# Editing a nanobody against a PadR-like transcriptional regulator

The target was a PadR-like family transcriptional regulator from Thomasclavelia.

Target sequence: MAREQYQRLTEPMFYLLLTVIEENHGYAMMQDIQMLSHNRVKVGNGTMYNLLDRFMNDGIIELTGVEARKKYYKITSKGLELLKQERRLLKQQIDDSDFLEK

Starting nanobody, numbered sequentially along the chain: EVQLVESGGGLVQAGGSLRLSCAASGSISNFVVIGWYRQAPGKQRVVVASITSDGTTYYSNSVKGRFTISRDNAKNTVYLQMNSLKPEDTAVYYCWLFLSSGRRYWGQGTQVTVSS

Backbone model:
Amino acid sequence: MAREQYQRLTEPMFYLLLTVIEENHGYAMMQDIQMLSHNRVKVGNGTMYNLLDRFMNDGIIELTGVEARKKYYKITSKGLELLKQERRLLKQQIDDSDFLEK
Amino acid sequence: EVQLVESGGGLVQAGGSLRLSCAASGSISNFVVIGWYRQAPGKQRVVVASITSDGTTYYSNSVKGRFTISRDNAKNTVYLQMNSLKPEDTAVYYCWLFLSSGRRYWGQGTQVTVSS
């Protein structure tokens, strides 16, 4: 049980995975992260491809096709579970800090 | 299924104004973010402005102070008021919608041309 805990997702990792719930490609993903996060989260080209490579190697995303020199990706069930776990942990932190809303 | 229809583009002289509209074919009450991208000739598509369901807005530095994004929930419509237009604002403007379901939608785009 303890050995099955995953590492936390960084904010760039979290938003990157949101952008591939549906099939997407690298440049569009960078723009979608900017739009979704209101420019709080910026992922440069090199960082993007490093994350994509790591996520593919770890089975978190998969390549779904290549069209016009663009590689397309989509989240796997493993990746979706990581997203759900991170969301749960974030909600727990919000709940634990509810007194800050007063 | 949602369809986005942009309107309001056209030709305008520098210093002029245009108001873009993005009308959704159905309720967008569950949206997370809606906004505008633009793509100038030969350039990559970039973020222009966005608004969240709670009313928080974002503007890229190139348009801040000149453009205003707003919404009319009753009409399922988002507006982009573009003032003090410059030739550099010439682009196809695309409406983009992200729903809480994880689905995203694009409009077909509307051309804005600013002549000097």

All structures and effects on binding described here are a model's predictions, presumably reasonable guesses, and none was measured.

## Trial 1: Ile51→Ser/Arg104→Asn

The binder's Ile51, in CDR2, only grazed target His38. Arg104, in CDR3, formed salt bridges with target Glu22 and Asp32, hydrogen-bonded to the backbone of Thr19 and Glu23, and lay against Asn24.

Predicted affinity was far lower, and the starting design remained the incumbent. The model could not place the variant with confidence. Losing the arginine's reach and charge may have mattered, but the two edits could not be judged separately.

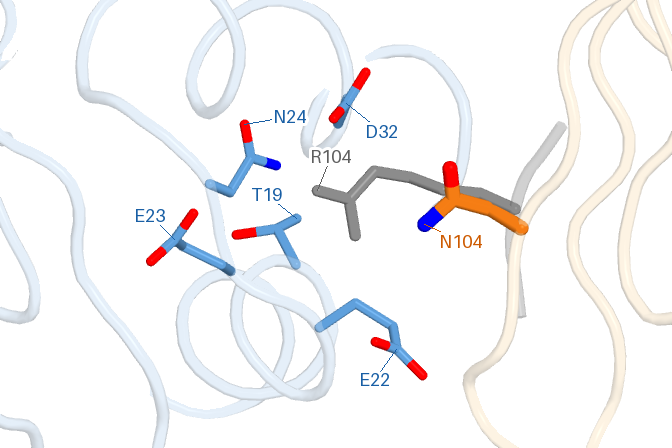
Arg104→Asn near target Thr19, Glu22, Glu23, Asn24 and Asp32, with the old side chain in gray, the new one in orange and target residues in blue. The close-ups each come from a single predicted structure, whose polar contacts are dashed; the discussion ignores those that don't recur across predictions.

## Trial 2: Phe98→Glu/Arg104→Thr

Phe98, in the binder's CDR3, rested on Leu36 of a target helix, while Arg104 paired with the target's Glu22 and Asp32.

Computed binding went down sharply, and the pair was dropped. No reliable pose emerged. A carboxylate is a poor partner for leucine, and the edits also made CDR3 more negative beside acidic target residues, so either or both could have contributed.

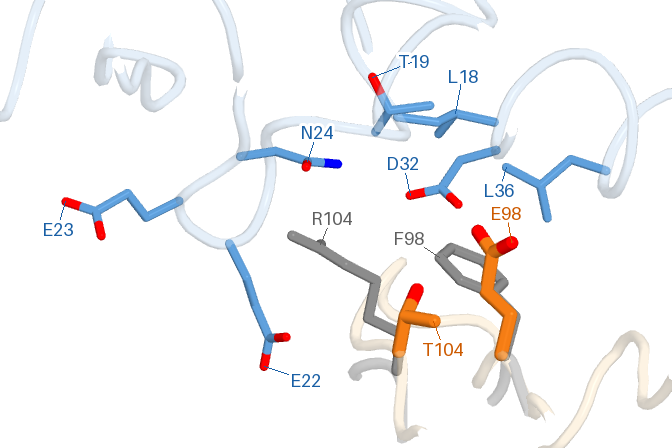
Phe98→Glu/Arg104→Thr laid onto the earlier pose, near target Leu18, Glu22, Asp32 and Leu36.

## Trial 3: Thr57→Leu

Thr57, in CDR2, made only marginal contact with target His38.

The edit was predicted to be neutral and was not kept. Leu57 found no consistent partner, suggesting a peripheral position. The binder's Val33 lost contact with target Leu36, and its Tyr37 lost hydrogen bonds to the backbone of target Gln31 and Asp32, at no evident cost.

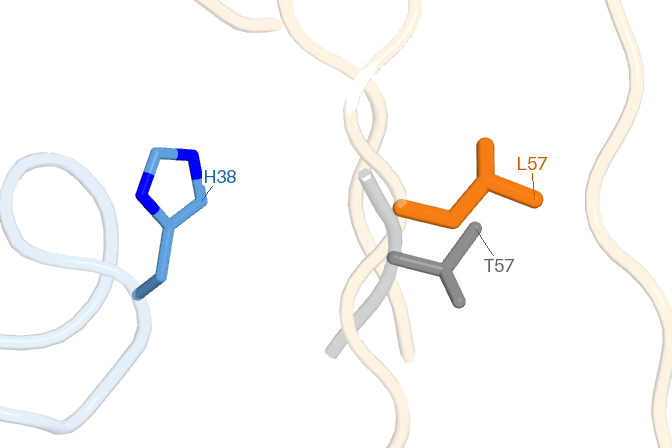
Thr57→Leu with target His38.

## Trial 4: Thr52→Ile

Thr52, also in CDR2, lay against His38 in a target loop.

Predicted affinity was higher, and the Ile52 variant became the incumbent. The isoleucine itself hardly reached His38. Elsewhere, the binder's Trp96 gained a hydrogen bond to target Asp32, while Tyr37 gave up its bonds to that residue and Val33 lost its packing against target Leu36. The benefit may therefore have come from a small shift in how the binder sat.

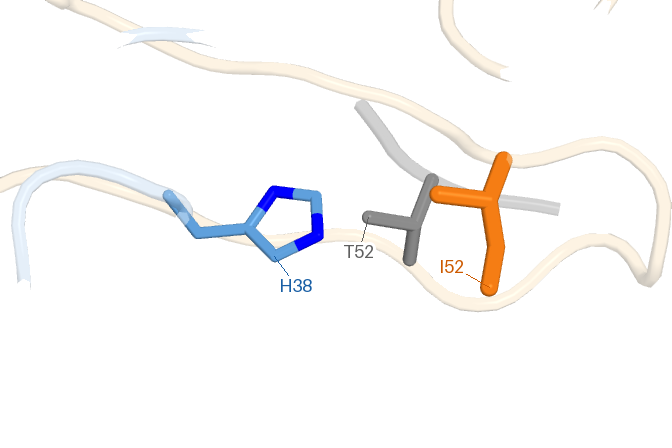
Thr52→Ile beside target His38.

## Trial 5: Phe98→Val

The ring of binder Phe98 lay against target Leu36.

The edit was predicted to be strongly deleterious, so phenylalanine stayed. Val98 still contacted Leu36, and Arg104 gained a hydrogen bond to the backbone of target Thr19. However, Trp96 lost its bond to target Asp32, and Arg103 came off target Glu22. Being hydrophobic was apparently not enough: the large ring probably helped hold the neighboring CDR3 residues in place.

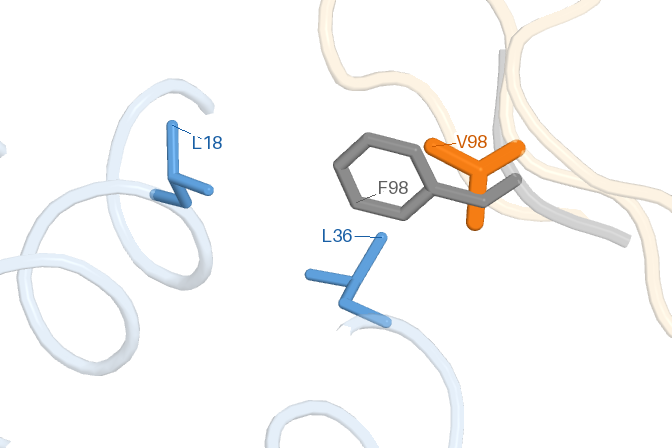
Phe98→Val near target Leu18 and Leu36.

## Trial 6: Ile51→Ser

In the incumbent, Ile51 had no persistent contact with the target.

Computed binding was essentially unchanged, and the edit was set aside. Ser51 also stayed clear of the target. The binder's Val33 gained contact with target His38, and Tyr37 lost its bond to the backbone of target Gln31. This tolerance suggested that Ile51→Ser alone did not account for trial 1, although the background now differed.

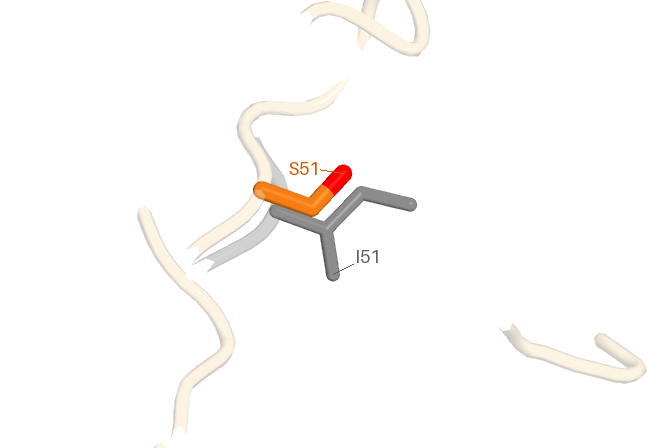
Ile51→Ser, with no target residue close enough to draw.

## Trial 7: Val33→Ser

Val33, in the binder's CDR1, brushed target Leu36 and His38.

Predicted affinity was lower, and valine was retained. Ser33 touched the same residues just as lightly, so its own contacts did not explain the drop. Although the binder's Val47 gained a backbone hydrogen bond to target Asn39, Trp96 lost both its bond and its packing with target Asp32, and Tyr37 lost its bond to target Gln31. The cost was probably indirect.

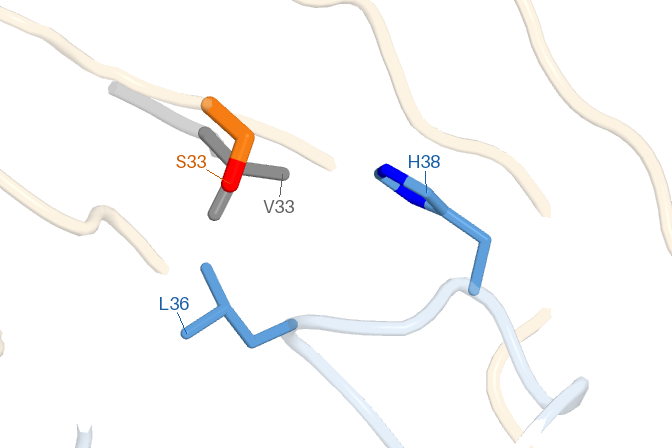
Val33→Ser near target Leu36 and His38.

## Trial 8: Thr56→Phe

Thr56, in CDR2, had no regular partner on the target.

Computed binding went down, leaving the incumbent in place. Phe56 found no partner either, so its added hydrophobic surface offered no apparent return. The hydrogen bond from binder Trp96 to target Asp32 disappeared again, though the contacts did not show why.

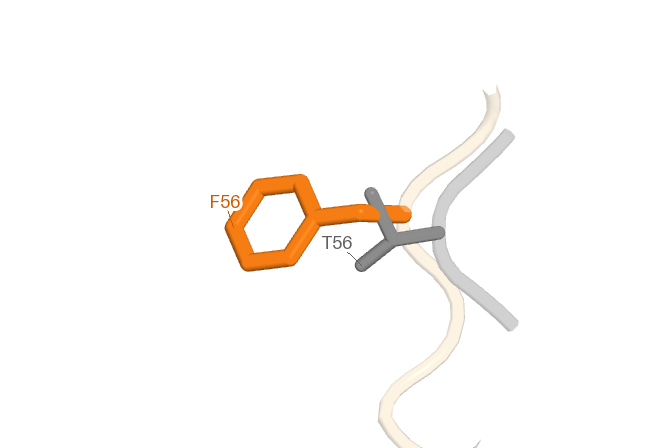
Thr56→Phe, with no target residue within drawing range.

## Trial 9: Tyr58→Glu

The binder's Tyr58, in CDR2, leaned on target His38.

This edit was predicted to be deleterious and was discarded. Glu58 contacted both His38 and Asn39, and binder Val33, Tyr37 and Gln44 picked up contacts with target Leu36, Asp32 and Tyr27, respectively. Meanwhile, Trp96 disengaged from target Asp32 and Arg103 from target Glu22. A flexible, charged side chain may have braced the binder against the His38 loop less well than a flat ring.

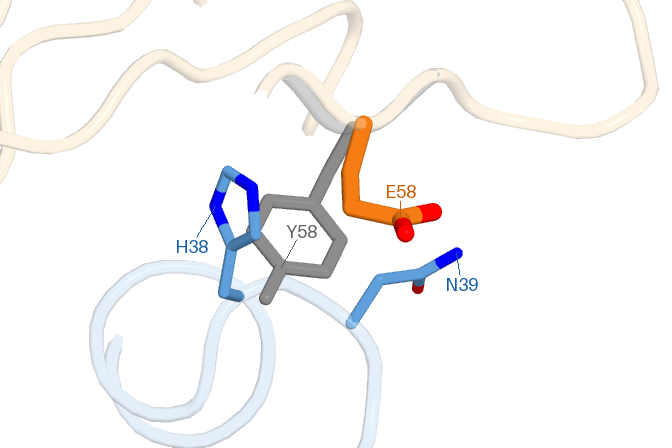
Tyr58→Glu near target His38 and Asn39, with the old binder laid onto the new pose.

## Trial 10: Ile51→Ser/Ile52→Ser

Of these adjacent CDR2 residues, Ile51 made no lasting target contact and Ile52 only skimmed target His38.

Computed binding went up, and both serines entered the incumbent. Ser52 settled against His38, and Ser51 touched it lightly. The binder's Val33 now packed against target Leu36 and His38, and Gln44 against target Tyr27. Smaller side chains may have let the binder approach more closely. Ile51→Ser had been neutral alone, which pointed to Ser52 or the combination, but Ile52→Ser was not tested by itself.

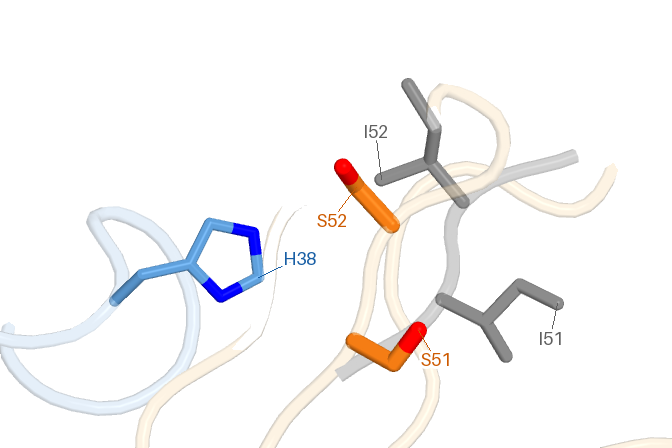
Ile51→Ser/Ile52→Ser beside target His38.

## Trial 11: Arg104→Ser

Binder Arg104 formed salt bridges with target Glu22 and Asp32, made hydrogen bonds involving backbone atoms with Glu22 and Glu23, and rested against Asn24.

Predicted affinity was higher, and Ser104 was carried forward. The serine hydrogen-bonded to target Asp32. The binder's Val47 and Tyr58 gained packing and a hydrogen bond, respectively, with target Asn39. Framework contacts from Gln44 and Arg45 to target Tyr27, and from Val47 to target Gln34, were lost.

Exposed salt bridges often yield little once desolvation is paid for, and a short hydroxyl may have let the binder shift toward Asn39. Loss of the arginine alone thus seemed unlikely to explain trials 1 and 2, where Asn and Thr had arrived with other edits on an earlier background.

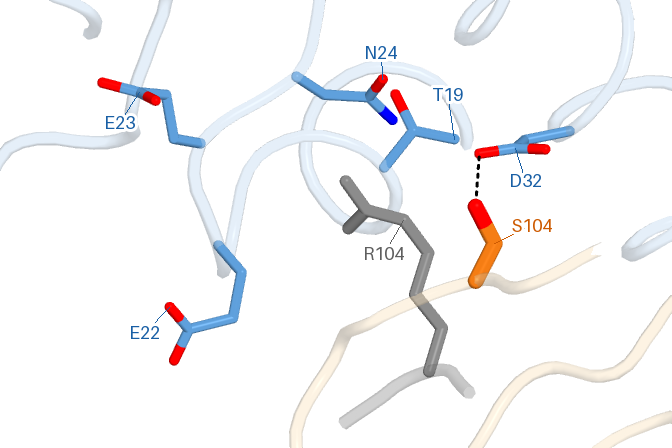
Arg104→Ser near target Thr19, Glu22, Glu23, Asn24 and Asp32.

## Trial 12: Gly102→Ala

Gly102, in CDR3, sat at the fringe of target Leu18, Ile21 and Glu22.

Computed binding held steady, and the incumbent kept its glycine. The new methyl group met target Ile21. There was evidently room for it, but so small a contact seemed to add little.

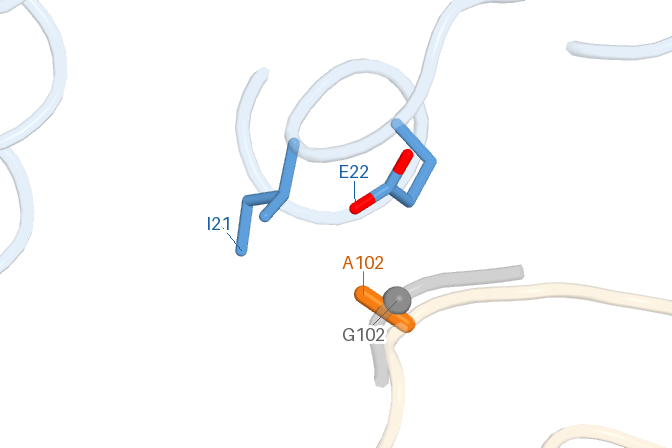
Gly102→Ala near target Ile21 and Glu22.

## Trial 13: Val33→Ser/Gly102→Ala

By now the binder's Val33 nestled against target Met35, Leu36 and His38, while Gly102 lightly touched target Leu18, Ile21 and Glu22.

Together the edits were predicted to be neutral, and neither was adopted. Ser33 kept only faint contact with valine's partners, Ala102 again met target Ile21, and binder Val47 regained target Gln34. Either alanine offset a cost of serine, or this incumbent tolerated serine better than the one in trial 7.

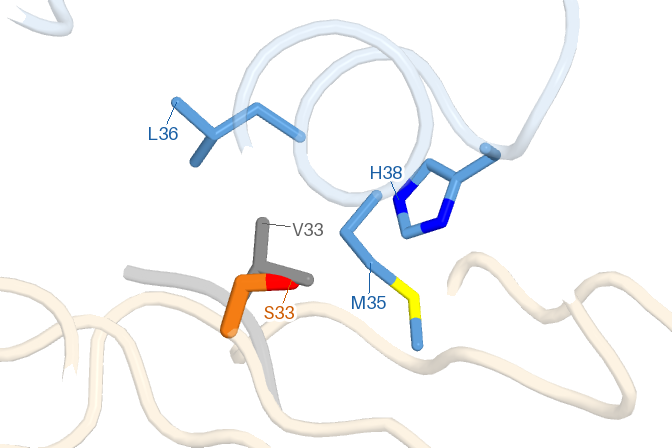
Val33→Ser near target Met35, Leu36 and His38.

## Trial 14: Ser52→Gly/Phe98→Leu

In the incumbent, Ser52 made light contact with target His38, and Phe98 pressed against target Leu36.

Predicted affinity was lower, and both edits were dropped. Gly52 made a backbone hydrogen bond to His38, but Leu98 scarcely reached Leu36. Trp96 lost its bond to target Asp32, and Val47 and Tyr58 lost their contacts with target Asn39. Binder Tyr37, Gln44 and Val46 instead engaged target Asp32, Tyr27 and Gln31, respectively. Loss of the ring was a plausible cause given trial 5, though a more flexible CDR2 could also have contributed.

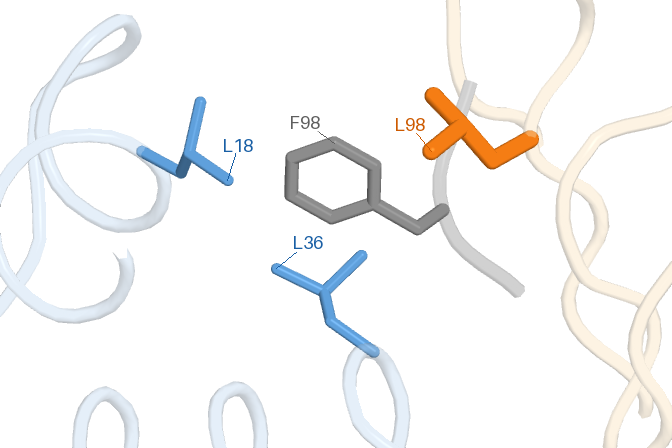
Phe98→Leu near target Leu18 and Leu36.

## Trial 15: Val33→Ser

Binder Val33, lying against target Met35, Leu36 and His38, was this time edited alone.

Computed binding stayed about level, and the incumbent stood. Ser33 touched those residues only lightly, and the other contacts held. Ala102 had therefore not been needed for the neutral result in trial 13. The contrast with trial 7 suggested that the serines acquired since then made the interface more tolerant of this edit.

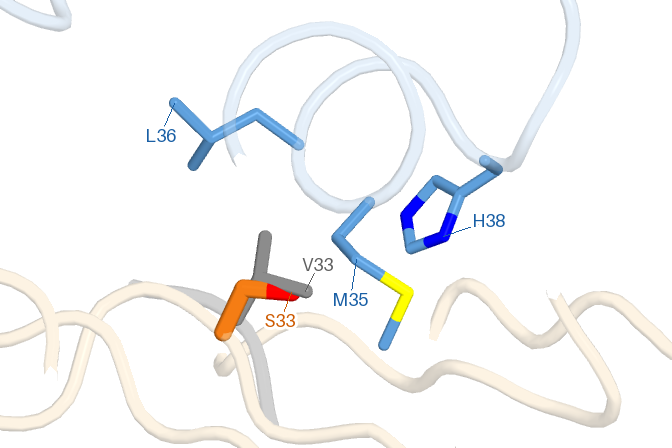
Val33→Ser with target Met35, Leu36 and His38.

## Trial 16: Val33→Ile

This edit added a carbon to the binder side chain that met target Met35, Leu36 and His38.

Computed binding went down steeply, and Val33 remained. Ile33 kept contact with Leu36 and His38 but not Met35, and binder Thr56 lost its packing against His38. Since the smaller serine had been tolerated on this background, the likeliest reading was a tight space in which extra bulk displaced neighboring contacts.

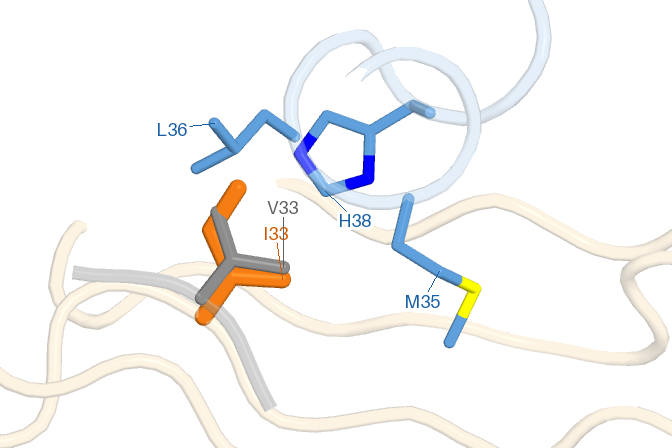
Val33→Ile near target Met35, Leu36 and His38.

## Trial 17: Ser50→Tyr/Tyr58→His

In CDR2, Ser50 hydrogen-bonded to target His38. Tyr58 lay along target His38 and Asn39 and hydrogen-bonded to the latter.

The pair was predicted to be strongly deleterious and was not kept. The model gave no dependable placement for this variant. Tyrosine at 50 may have crowded His38, and the shorter histidine at 58 may have fallen short of Asn39, but neither edit was isolated.

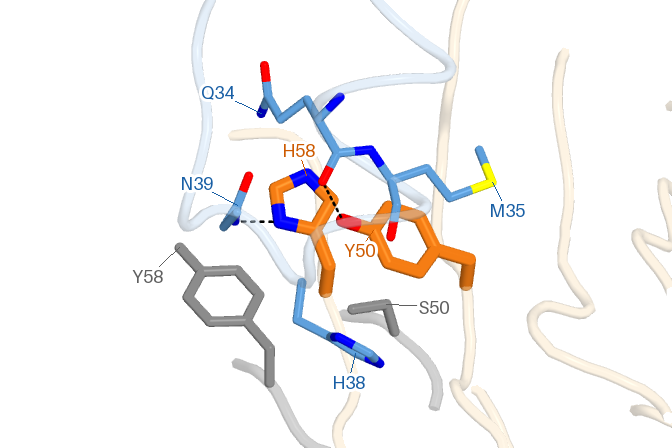
Ser50→Tyr/Tyr58→His near target Gln34, Met35, His38 and Asn39.

## The final design

The best design overall came from trial 11 and differed from the start by Ile51→Ser/Thr52→Ser/Arg104→Ser. Its predicted affinity was far higher than the starting design's, and its interface was modelled with confidence.

Final sequence: EVQLVESGGGLVQAGGSLRLSCAASGSISNFVVIGWYRQAPGKQRVVVASSSSDGTTYYSNSVKGRFTISRDNAKNTVYLQMNSLKPEDTAVYYCWLFLSSGRSYWGQGTQVTVSS

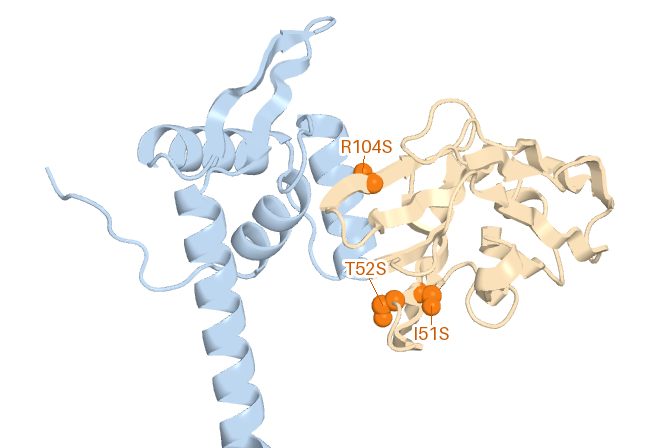
The whole final complex, with the target in pale blue, the binder in pale orange and the side chains that differ from the start as orange spheres.

## What this target wants from a binder

The predictions favored hydrophobic cover for the target's helical Met35 and Leu36. Binder Val33, Tyr37, Val47 and Trp96 met Met35, while Val33, Trp96 and Phe98 met Leu36. Position 98 did best with its aromatic ring, as every variant lacking it had lower predicted affinity. Position 33 needed to stay small: valine suited it, serine was tolerated only on the later background, and isoleucine was costly.

At target Asp32, the predictions favored neutral hydrogen-bond donors from binder Trp96 and Ser104. Loss of the Trp96 bond accompanied several drops in computed binding, whereas the salt bridges of Arg104 proved dispensable. Binder Arg103, never edited, supplied the remaining contact with target Glu22.

The target's His38–Asn39 loop was best served by small hydroxyl side chains at binder positions 50, 52 and 56, together with tyrosine at 58 to pack against both residues and hydrogen-bond to Asn39. Position 52 was permissive, since isoleucine also improved on threonine there, and the edits tried singly at 51, 57 and 102 made little difference. The predictions argued against extra bulk at 33 or 56, against glutamate at 58, against the Tyr50/His58 pair, and against giving up Phe98.